The target was a BRCT domain from Xenopus laevis DNA topoisomerase 2-binding protein 1-A. The site lay mainly on two helical stretches, where a hydrophobic patch was bordered by charged side chains. The binder was a nanobody (VHH).

Target sequence: ADTSTIIEGGLFSRKQFMVLGFLEEDEACIIDIIKKSAGKVLSSQKRAIADYAVVPLLGCEVESTVGEVVTNAWLGMCIEQEKLLDPHSNAL

Starting nanobody: QLQLVESGGGLVQAGGSMRLSCAASRNTLAFPVGWHRQAPGKQRELVAKIIIKTIEYADSVKGRFTISRDNTKNTVYLQMNSLKVEDTAVYYCAAFDLRDGRWYWGQGTQVTVSS

Co-folded model of the target and the binder:
Amino acid sequence: ADTSTIIEGGLFSRKQFMVLGFLEEDEACIIDIIKKSAGKVLSSQKRAIADYAVVPLLGCEVESTVGEVVTNAWLGMCIEQEKLLDPHSNAL
Amino acid sequence: QLQLVESGGGLVQAGGSMRLSCAASRNTLAFPVGWHRQAPGKQRELVAKIIIKTIEYADSVKGRFTISRDNTKNTVYLQMNSLKVEDTAVYYCAAFDLRDGRWYWGQGTQVTVSS
Repeated sequence: ADTSTIIEGGLFSRKQFMVLGFLEEDEACIIDIIKKSAGKVLSSQKRAIADYAVVPLLGCEVESTVGEVVTNAWLGMCIEQEKLLDPHSNAL
Repeated sequence: QLQLVESGGGLVQAGGSMRLSCAASRNTLAFPVGWHRQAPGKQRELVAKIIIKTIEYADSVKGRFTISRDNTKNTVYLQMNSLKVEDTAVYYCAAFDLRDGRWYWGQGTQVTVSS
């Protein structure tokens, strides 16, 4: 068996995300992907501190306080590898 | 850019079966992929999708259609059984390339179910 923990948790269990800078249809897909991987998505309007802000490859200014600013590519690599990658080391 | 090319459509009698294929120009099939359809005069609707490890079907096709993919061939399939006249539509393959952050759509393939 590949992984035994899908029942109780997921790749992004207990992680909170903001998704910023995408077109509406793309944003909805990215949110769905995060939720299907057990992450929680916070309103872009908001006051809570997210663990990650997911932004497009070309960037998006993030004026609020968040733990890490990451791209859709980071998110994709995490899912492909089934591992929560260090944002600072996977940029290369 | 990712290109998607559907094939396998055509004319089939009601009760028959047909298998659609969607070939991708590169290996991005590890991420969300699905089939949509648009009947004349109607809005495009989701038929089936794979997202992460979850497969979802429209209620109207559950038990009759099966989506699958073969990442070694960069290809997504839609097996359609027990076809009905109301399944007549143009079927579109769509994939979300998470590495790009964009949806990509094929040109569509016509499926016509005759009574």

Numbering is sequential along each chain, with no antibody scheme applied. All structures and outcomes were computed rather than measured, with each effect reflecting how a structure prediction model rated the interface.

At the start, the nanobody's CDR1 rested F31 on target G76 and E80, and P32 on target C29 and I33. CDR2 gathered around target K36 and made salt bridges to it and to target D32. CDR3 spanned both helical stretches through F96, L98 and R99. Every mutation was made in the nanobody and judged against the reference, meaning the best design up to that point.

## Mutant 1: L98D

L98D in CDR3 ranked far lower than the starting design. The leucine had sat against target I33, L75 and G76, with a backbone hydrogen bond to target N72. The mutant could not be placed with confidence, so its contacts were unknown. Putting a charge on that hydrophobic patch was the likely cost.

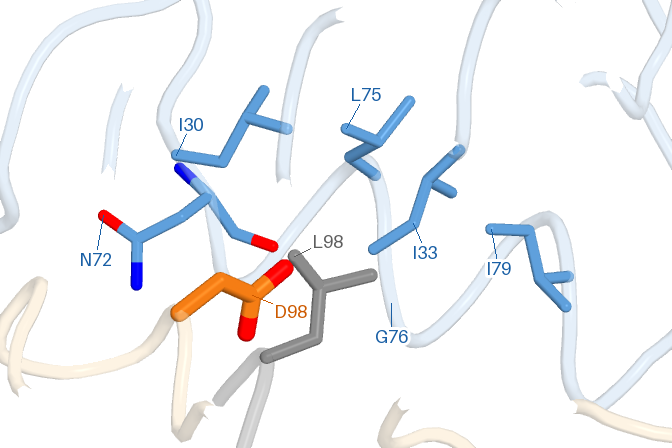
L98D, laid onto the earlier design's pose, with the old side chain in gray, the new one in orange and target I30, I33, N72, L75, G76 and I79 in blue. Dashes in these pictures mark polar contacts in a single prediction; the text follows the consensus of the predictions, so the two can differ.

## Mutant 2: I51V

I51V in CDR2 was predicted to be harmless, though with no gain it was not kept. Isoleucine had touched target D32, I33 and K36, and the shorter valine still reached I33 and K36. The contact with target D32 therefore seemed dispensable here.

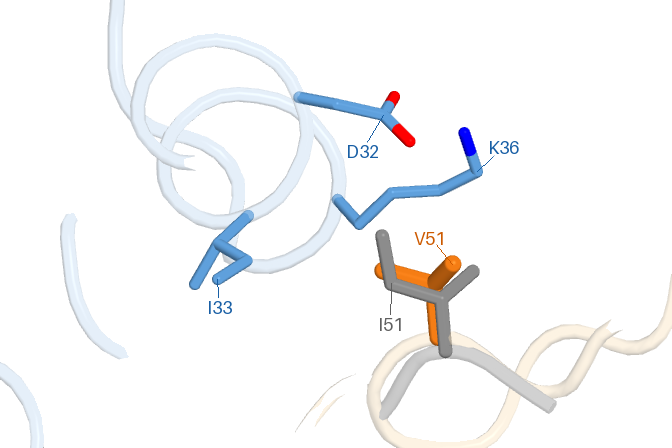
I51V beside target D32, I33 and K36.

## Mutant 3: R102N

With R102N in CDR3, predicted binding was weaker. The arginine had only grazed target D26, and the mutant gave no reliable pose. A positive charge near that aspartate may have helped, but so faint a contact did not explain the drop.

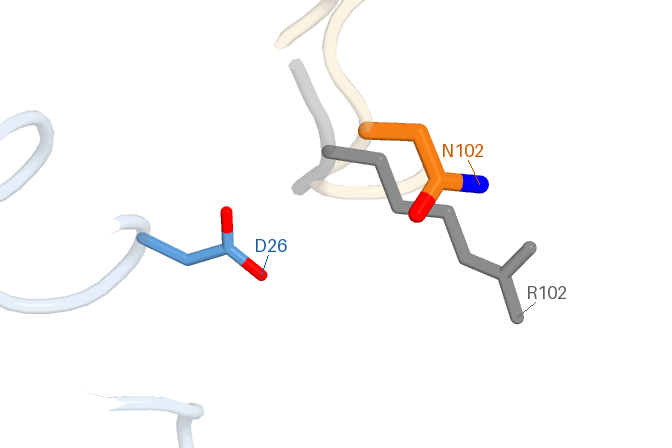
R102N near target D26.

## Mutant 4: R99Y

R99Y in CDR3 was predicted to boost binding greatly, and this mutant became the reference. Arginine had made a backbone hydrogen bond to target N72 and a salt bridge with target E80. Tyrosine kept the backbone bond, lay across target A73, G76, M77 and E80, and hydrogen bonded to E80 and the backbone of M77.

A glycine in a helix leaves a shallow spot that a flat ring can cover. Covering target G76 while satisfying the hydroxyl was probably worth more than the salt bridge.

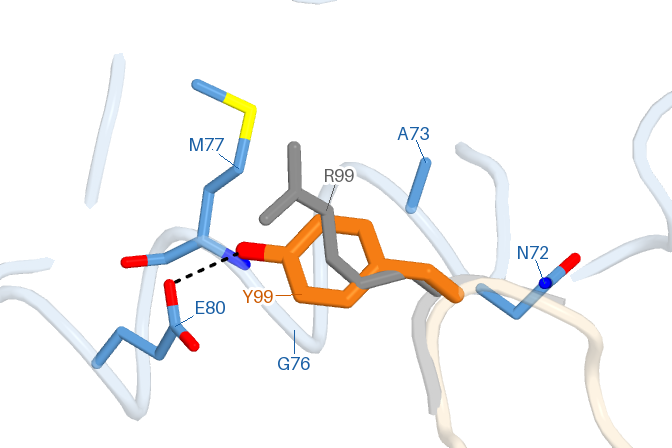
R99Y with target N72, A73, G76, M77 and E80.

## Mutant 5: Y99L

Y99L ranked far worse than the new reference. Leucine retained the backbone bond to target N72 and the packing on A73 and G76, but gave up all contact with target M77 and E80. Nanobody F31 also came off target E80. Hydrophobicity alone was apparently not enough without tyrosine's reach and polar tip.

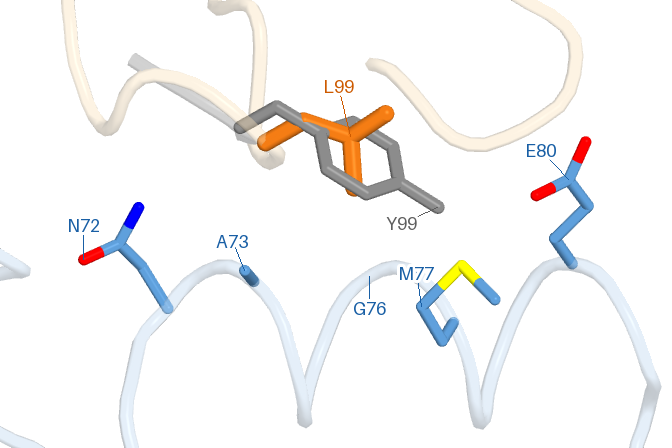
Y99L alongside target N72, A73, G76, M77 and E80.

## Mutant 6: Y99N

Predicted binding was much weaker for Y99N. Of the tyrosine's contacts, only the backbone bond to target N72 survived, and nanobody F31 lost target G76 and E80. Asparagine can form hydrogen bonds, but it was presumably too short to reach the same partners or cover the helix.

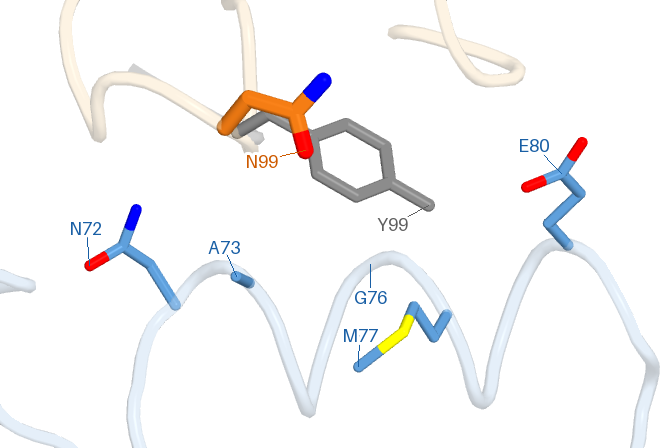
Y99N and target residues N72, A73, G76, M77 and E80.

## Mutant 7: F31V

The CDR1 mutation F31V was predicted to diminish binding. Phenylalanine had leaned on target G76 and E80, whereas valine met target I33. Nanobody L29 picked up target G76, while nanobody Y99 stopped packing against target E80. In this reference, the larger ring may have helped seat the tyrosine.

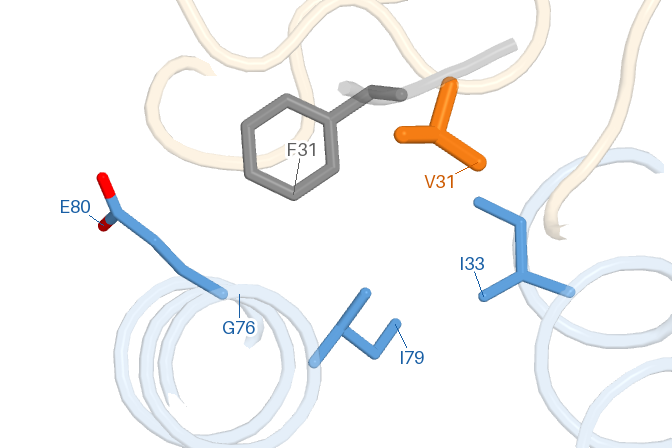
F31V among target I33, G76, I79 and E80.

## Mutant 8: F96W

F96W in CDR3 ranked higher and was carried forward. Tryptophan touched the same target residues as phenylalanine, namely D26, C29, I30 and I33, perhaps covering them more fully with its larger ring.

CDR1 contacts shifted too. Nanobody L29 and A30 gained target I79, while nanobody F31 left target G76 and E80, and nanobody P32 left target C29. The benefit could have come from the ring itself, from this rearrangement, or from both.

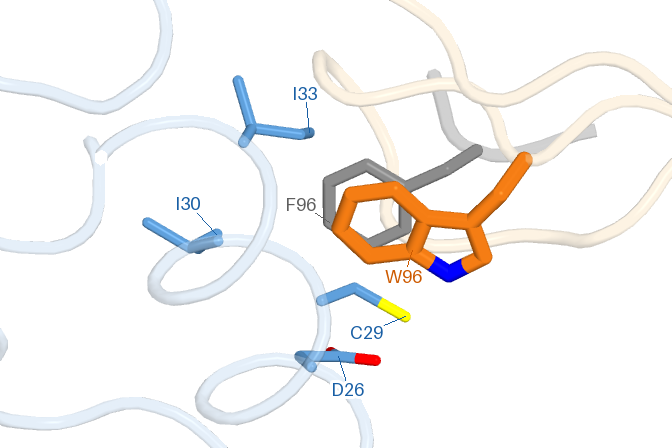
F96W against target D26, C29, I30 and I33.

## Mutant 9: L29G

L29G in CDR1 was predicted to be very harmful. Leucine had rested on target I79 and E80, and glycine hardly reached I79. Removing the side chain took away hydrophobic cover and may also have made the loop more flexible.

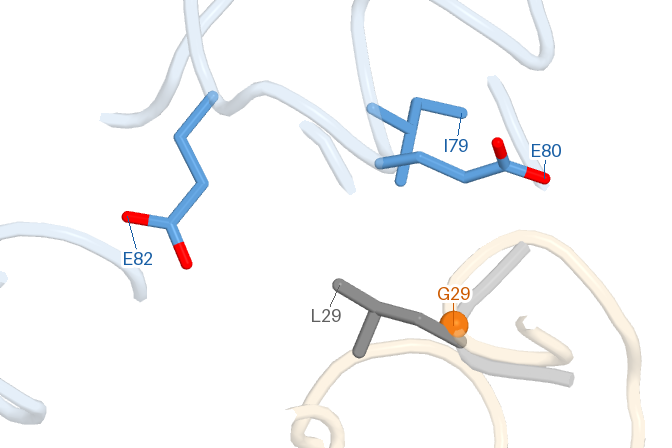
L29G near target I79, E80 and E82.

## Mutant 10: N27R

N27R, also in CDR1, ranked far lower. Both side chains merely brushed target E80, so the added charge brought no salt bridge. Nanobody L29 lost target I79, although nanobody W96 gained a hydrogen bond to target D26 and nanobody L98 gained target I33 and G76. The local contacts did not account for the loss, which may have reflected a change in how the loops sat.

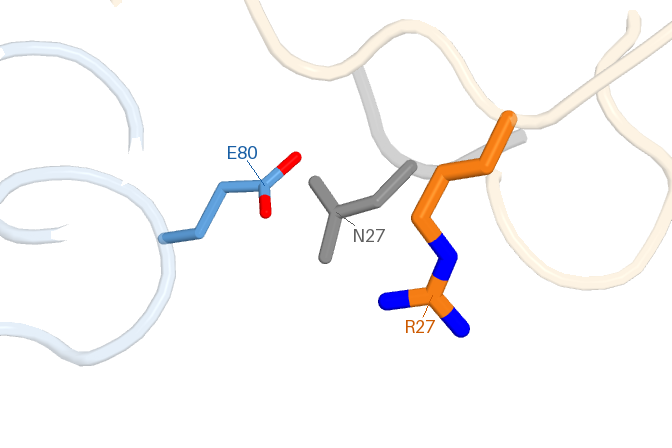
N27R beside target E80.

## Mutant 11: W96Y

W96Y made predicted binding much weaker. Tryptophan had covered target D26, C29, I30 and I33, but tyrosine held only C29. Nanobody L29 also lost target I79, and extra packing by nanobody L98 and Y99 did not compensate. Since phenylalanine had reached the whole patch earlier, ring size was an incomplete explanation, and the hydroxyl may have suited this largely nonpolar spot poorly.

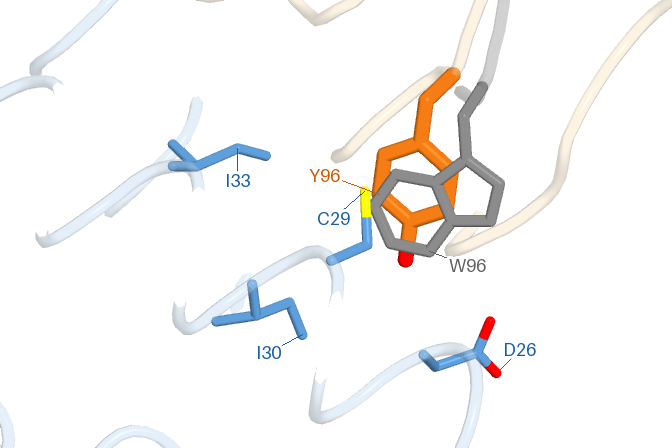
W96Y with target D26, C29, I30 and I33.

## Mutant 12: L98M

L98M ranked far worse. In this reference, leucine contacted target I30 and L75. Methionine kept the backbone bond to target N72 and spread over target I33, L75, G76 and I79, while nanobody L29 lost its hold on I79. The longer side chain may have competed with CDR1 for that surface, so broader contact did not mean a better fit.

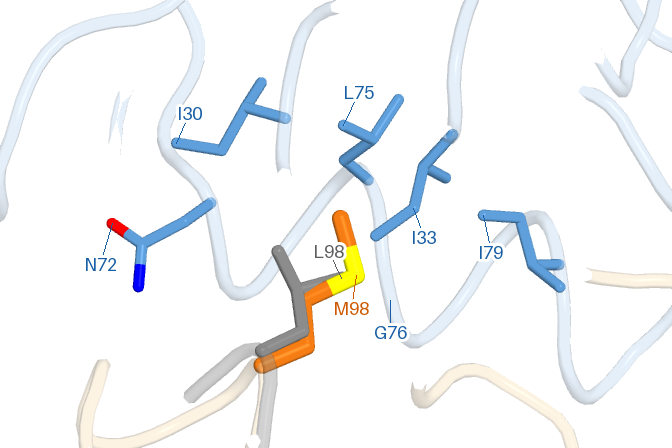
L98M among target I30, I33, N72, L75, G76 and I79.

## Mutant 13: K53R

K53R in CDR2 left predicted binding about the same, and the reference stood. Lysine had only skimmed target S4, and arginine found no consistent partner. The position appeared peripheral enough for either positive side chain to serve.

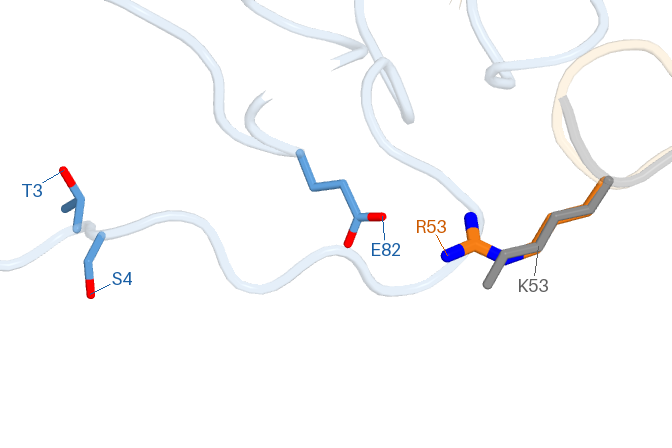
K53R near target T3, S4 and E82.

## Mutant 14: T54S

T54S in CDR2 ranked about level with the reference and was not adopted. Serine lay against target K36 just as threonine had, which suggested that the extra methyl group contributed little.

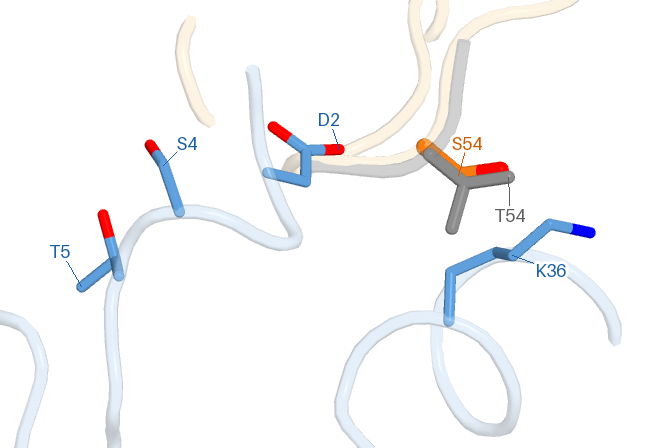
T54S with target D2, S4, T5 and K36.

## Mutant 15: L98Y

L98Y was predicted to diminish binding sharply. Like methionine, tyrosine kept target L75 and the backbone bond to N72, but traded target I30 for I33, G76 and I79. Nanobody L29 again lost target I79, and nanobody Y99 lost both its packing on target G76 and its bond to the target M77 backbone.

New contacts from nanobody P32, W96 and W103 did not make up the difference. The bulky ring probably unsettled its neighbours, and together with the aspartate and methionine results, this pointed to a need for a compact hydrophobic residue.

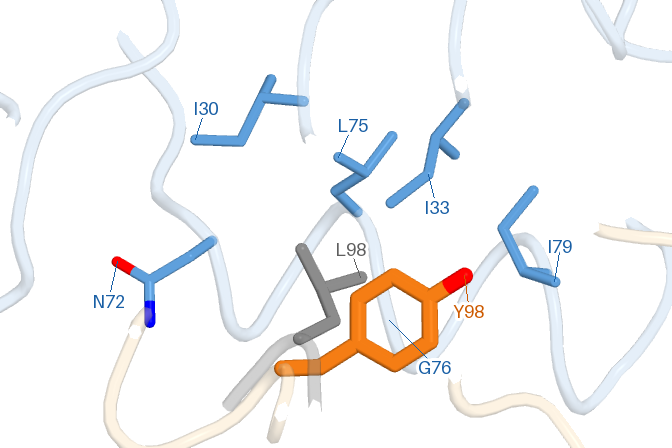
L98Y against target I30, I33, N72, L75, G76 and I79.

## Mutant 16: I52L

For I52L in CDR2, predicted binding was far weaker. Isoleucine had bridged target K36 and I79, but leucine reached only K36. Nanobody L29 lost target I79 as well, while nanobody W96 and L98 gained the same contacts as in N27R. Since the two side chains are isomers, the position of the branch was the likely issue.

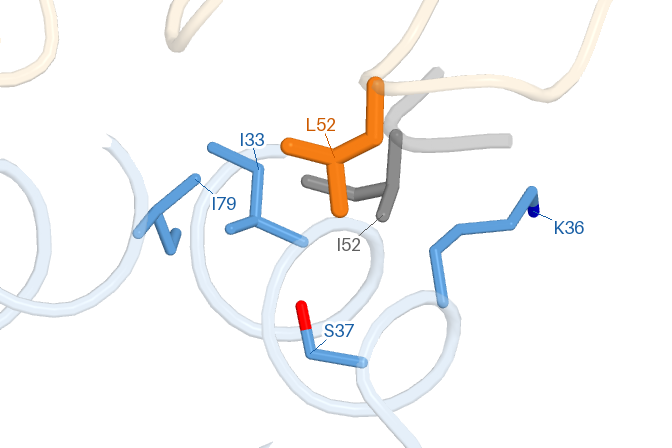
I52L beside target I33, K36, S37 and I79.

## Mutant 17: G101L

G101L in CDR3 was predicted to be helpful, and the mutant took over as the reference. Glycine had scarcely met target D26, whereas leucine settled against both F22 and D26 of the target. It seemed to extend the interface onto spare hydrophobic surface without costing contacts elsewhere.

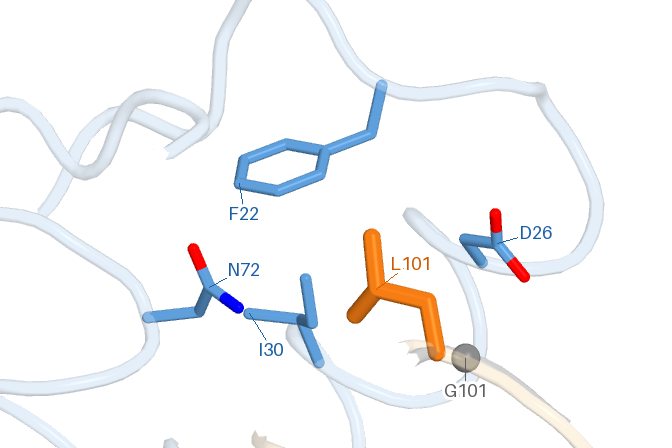
G101L with target F22, D26, I30 and N72.

## Mutant 18: L101F

L101F ranked about the same, so leucine stayed. Phenylalanine kept target F22 and D26 and added N72, and nanobody L29 gained target E82. However, nanobody Y99 lost its hydrogen bonds to target N72 and the target G76 backbone. The gains and losses may have roughly cancelled.

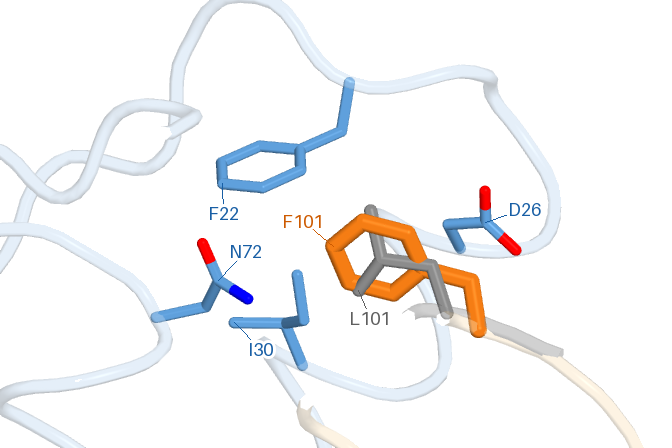
L101F alongside target F22, D26, I30 and N72.

## Mutant 19: Y99N

Y99N, now in a nanobody carrying F96W+G101L, again ranked far lower. Tyrosine had covered target A73, G76 and E80 and hydrogen bonded to target N72, E80 and the backbone of G76 and M77. Asparagine made only glancing contact with target N72 and A73. Nanobody A30 lost target G76, while nanobody L98 gained packing on target I30 and N72. The improvements elsewhere in CDR3 had apparently not made the tyrosine dispensable.

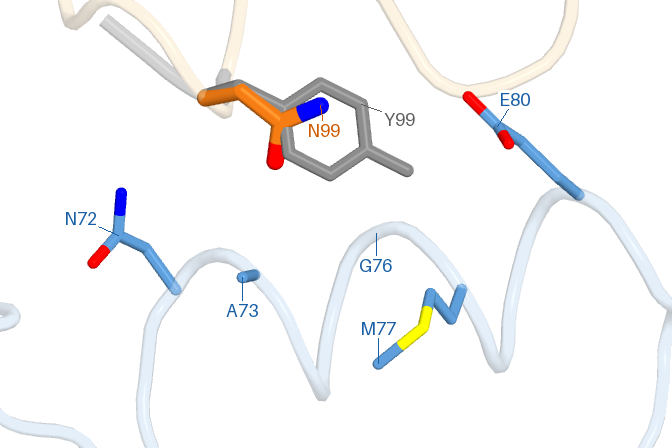
Y99N shown with target N72, A73, G76, M77 and E80.

## The resulting design and what the predictions favored

The best design overall was F96W+R99Y+G101L. It ranked far higher than the starting nanobody, and its interface was predicted with confidence.

Final sequence: QLQLVESGGGLVQAGGSMRLSCAASRNTLAFPVGWHRQAPGKQRELVAKIIIKTIEYADSVKGRFTISRDNTKNTVYLQMNSLKVEDTAVYYCAAWDLYDLRWYWGQGTQVTVSS

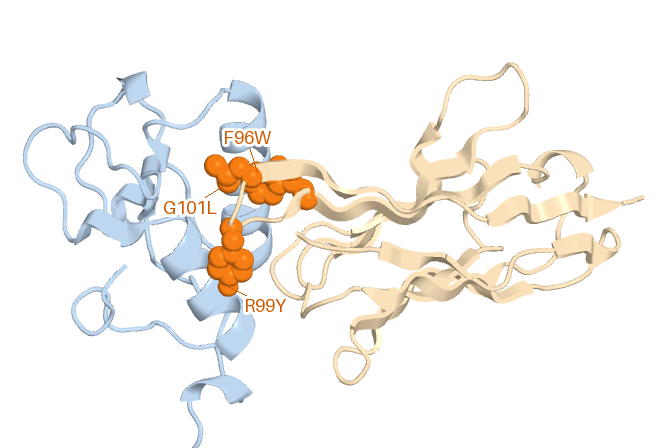
The whole final complex, with the target in pale blue, the nanobody in pale orange and the side chains changed by F96W+R99Y+G101L as orange spheres.

The predictions favored a CDR3 that covered both helical stretches with closely fitting side chains. Position 99 called for tyrosine, with its ring over target A73 and G76 and hydrogen bonds to target E80 and the nearby backbone. Position 96 did best with tryptophan on target D26, C29, I30 and I33. Position 98 preferred leucine against target L75, and position 101 accepted either leucine or phenylalanine beside target F22.

Outside CDR3, the predictions favored keeping nanobody L29 and I52 on target I79. Every mutant that lost the packing between nanobody L29 and target I79 ranked far worse, although other changes came with that loss. Nanobody R26 formed a salt bridge with target E80 in the final model, but its contribution was untested. Conservative swaps at nanobody positions 51, 53 and 54 were predicted to be harmless.

The nanobody changes to avoid, by these predictions, were a charged, longer or bulkier residue at 98, tyrosine at 96, a nonaromatic residue at 99, glycine at 29 and leucine at 52. N27R, R102N and, in an earlier reference, F31V were also disfavored. At the centre of this site, the modelled preference was for hydrophobic side chains that filled their own spot and left their neighbours' contacts in place.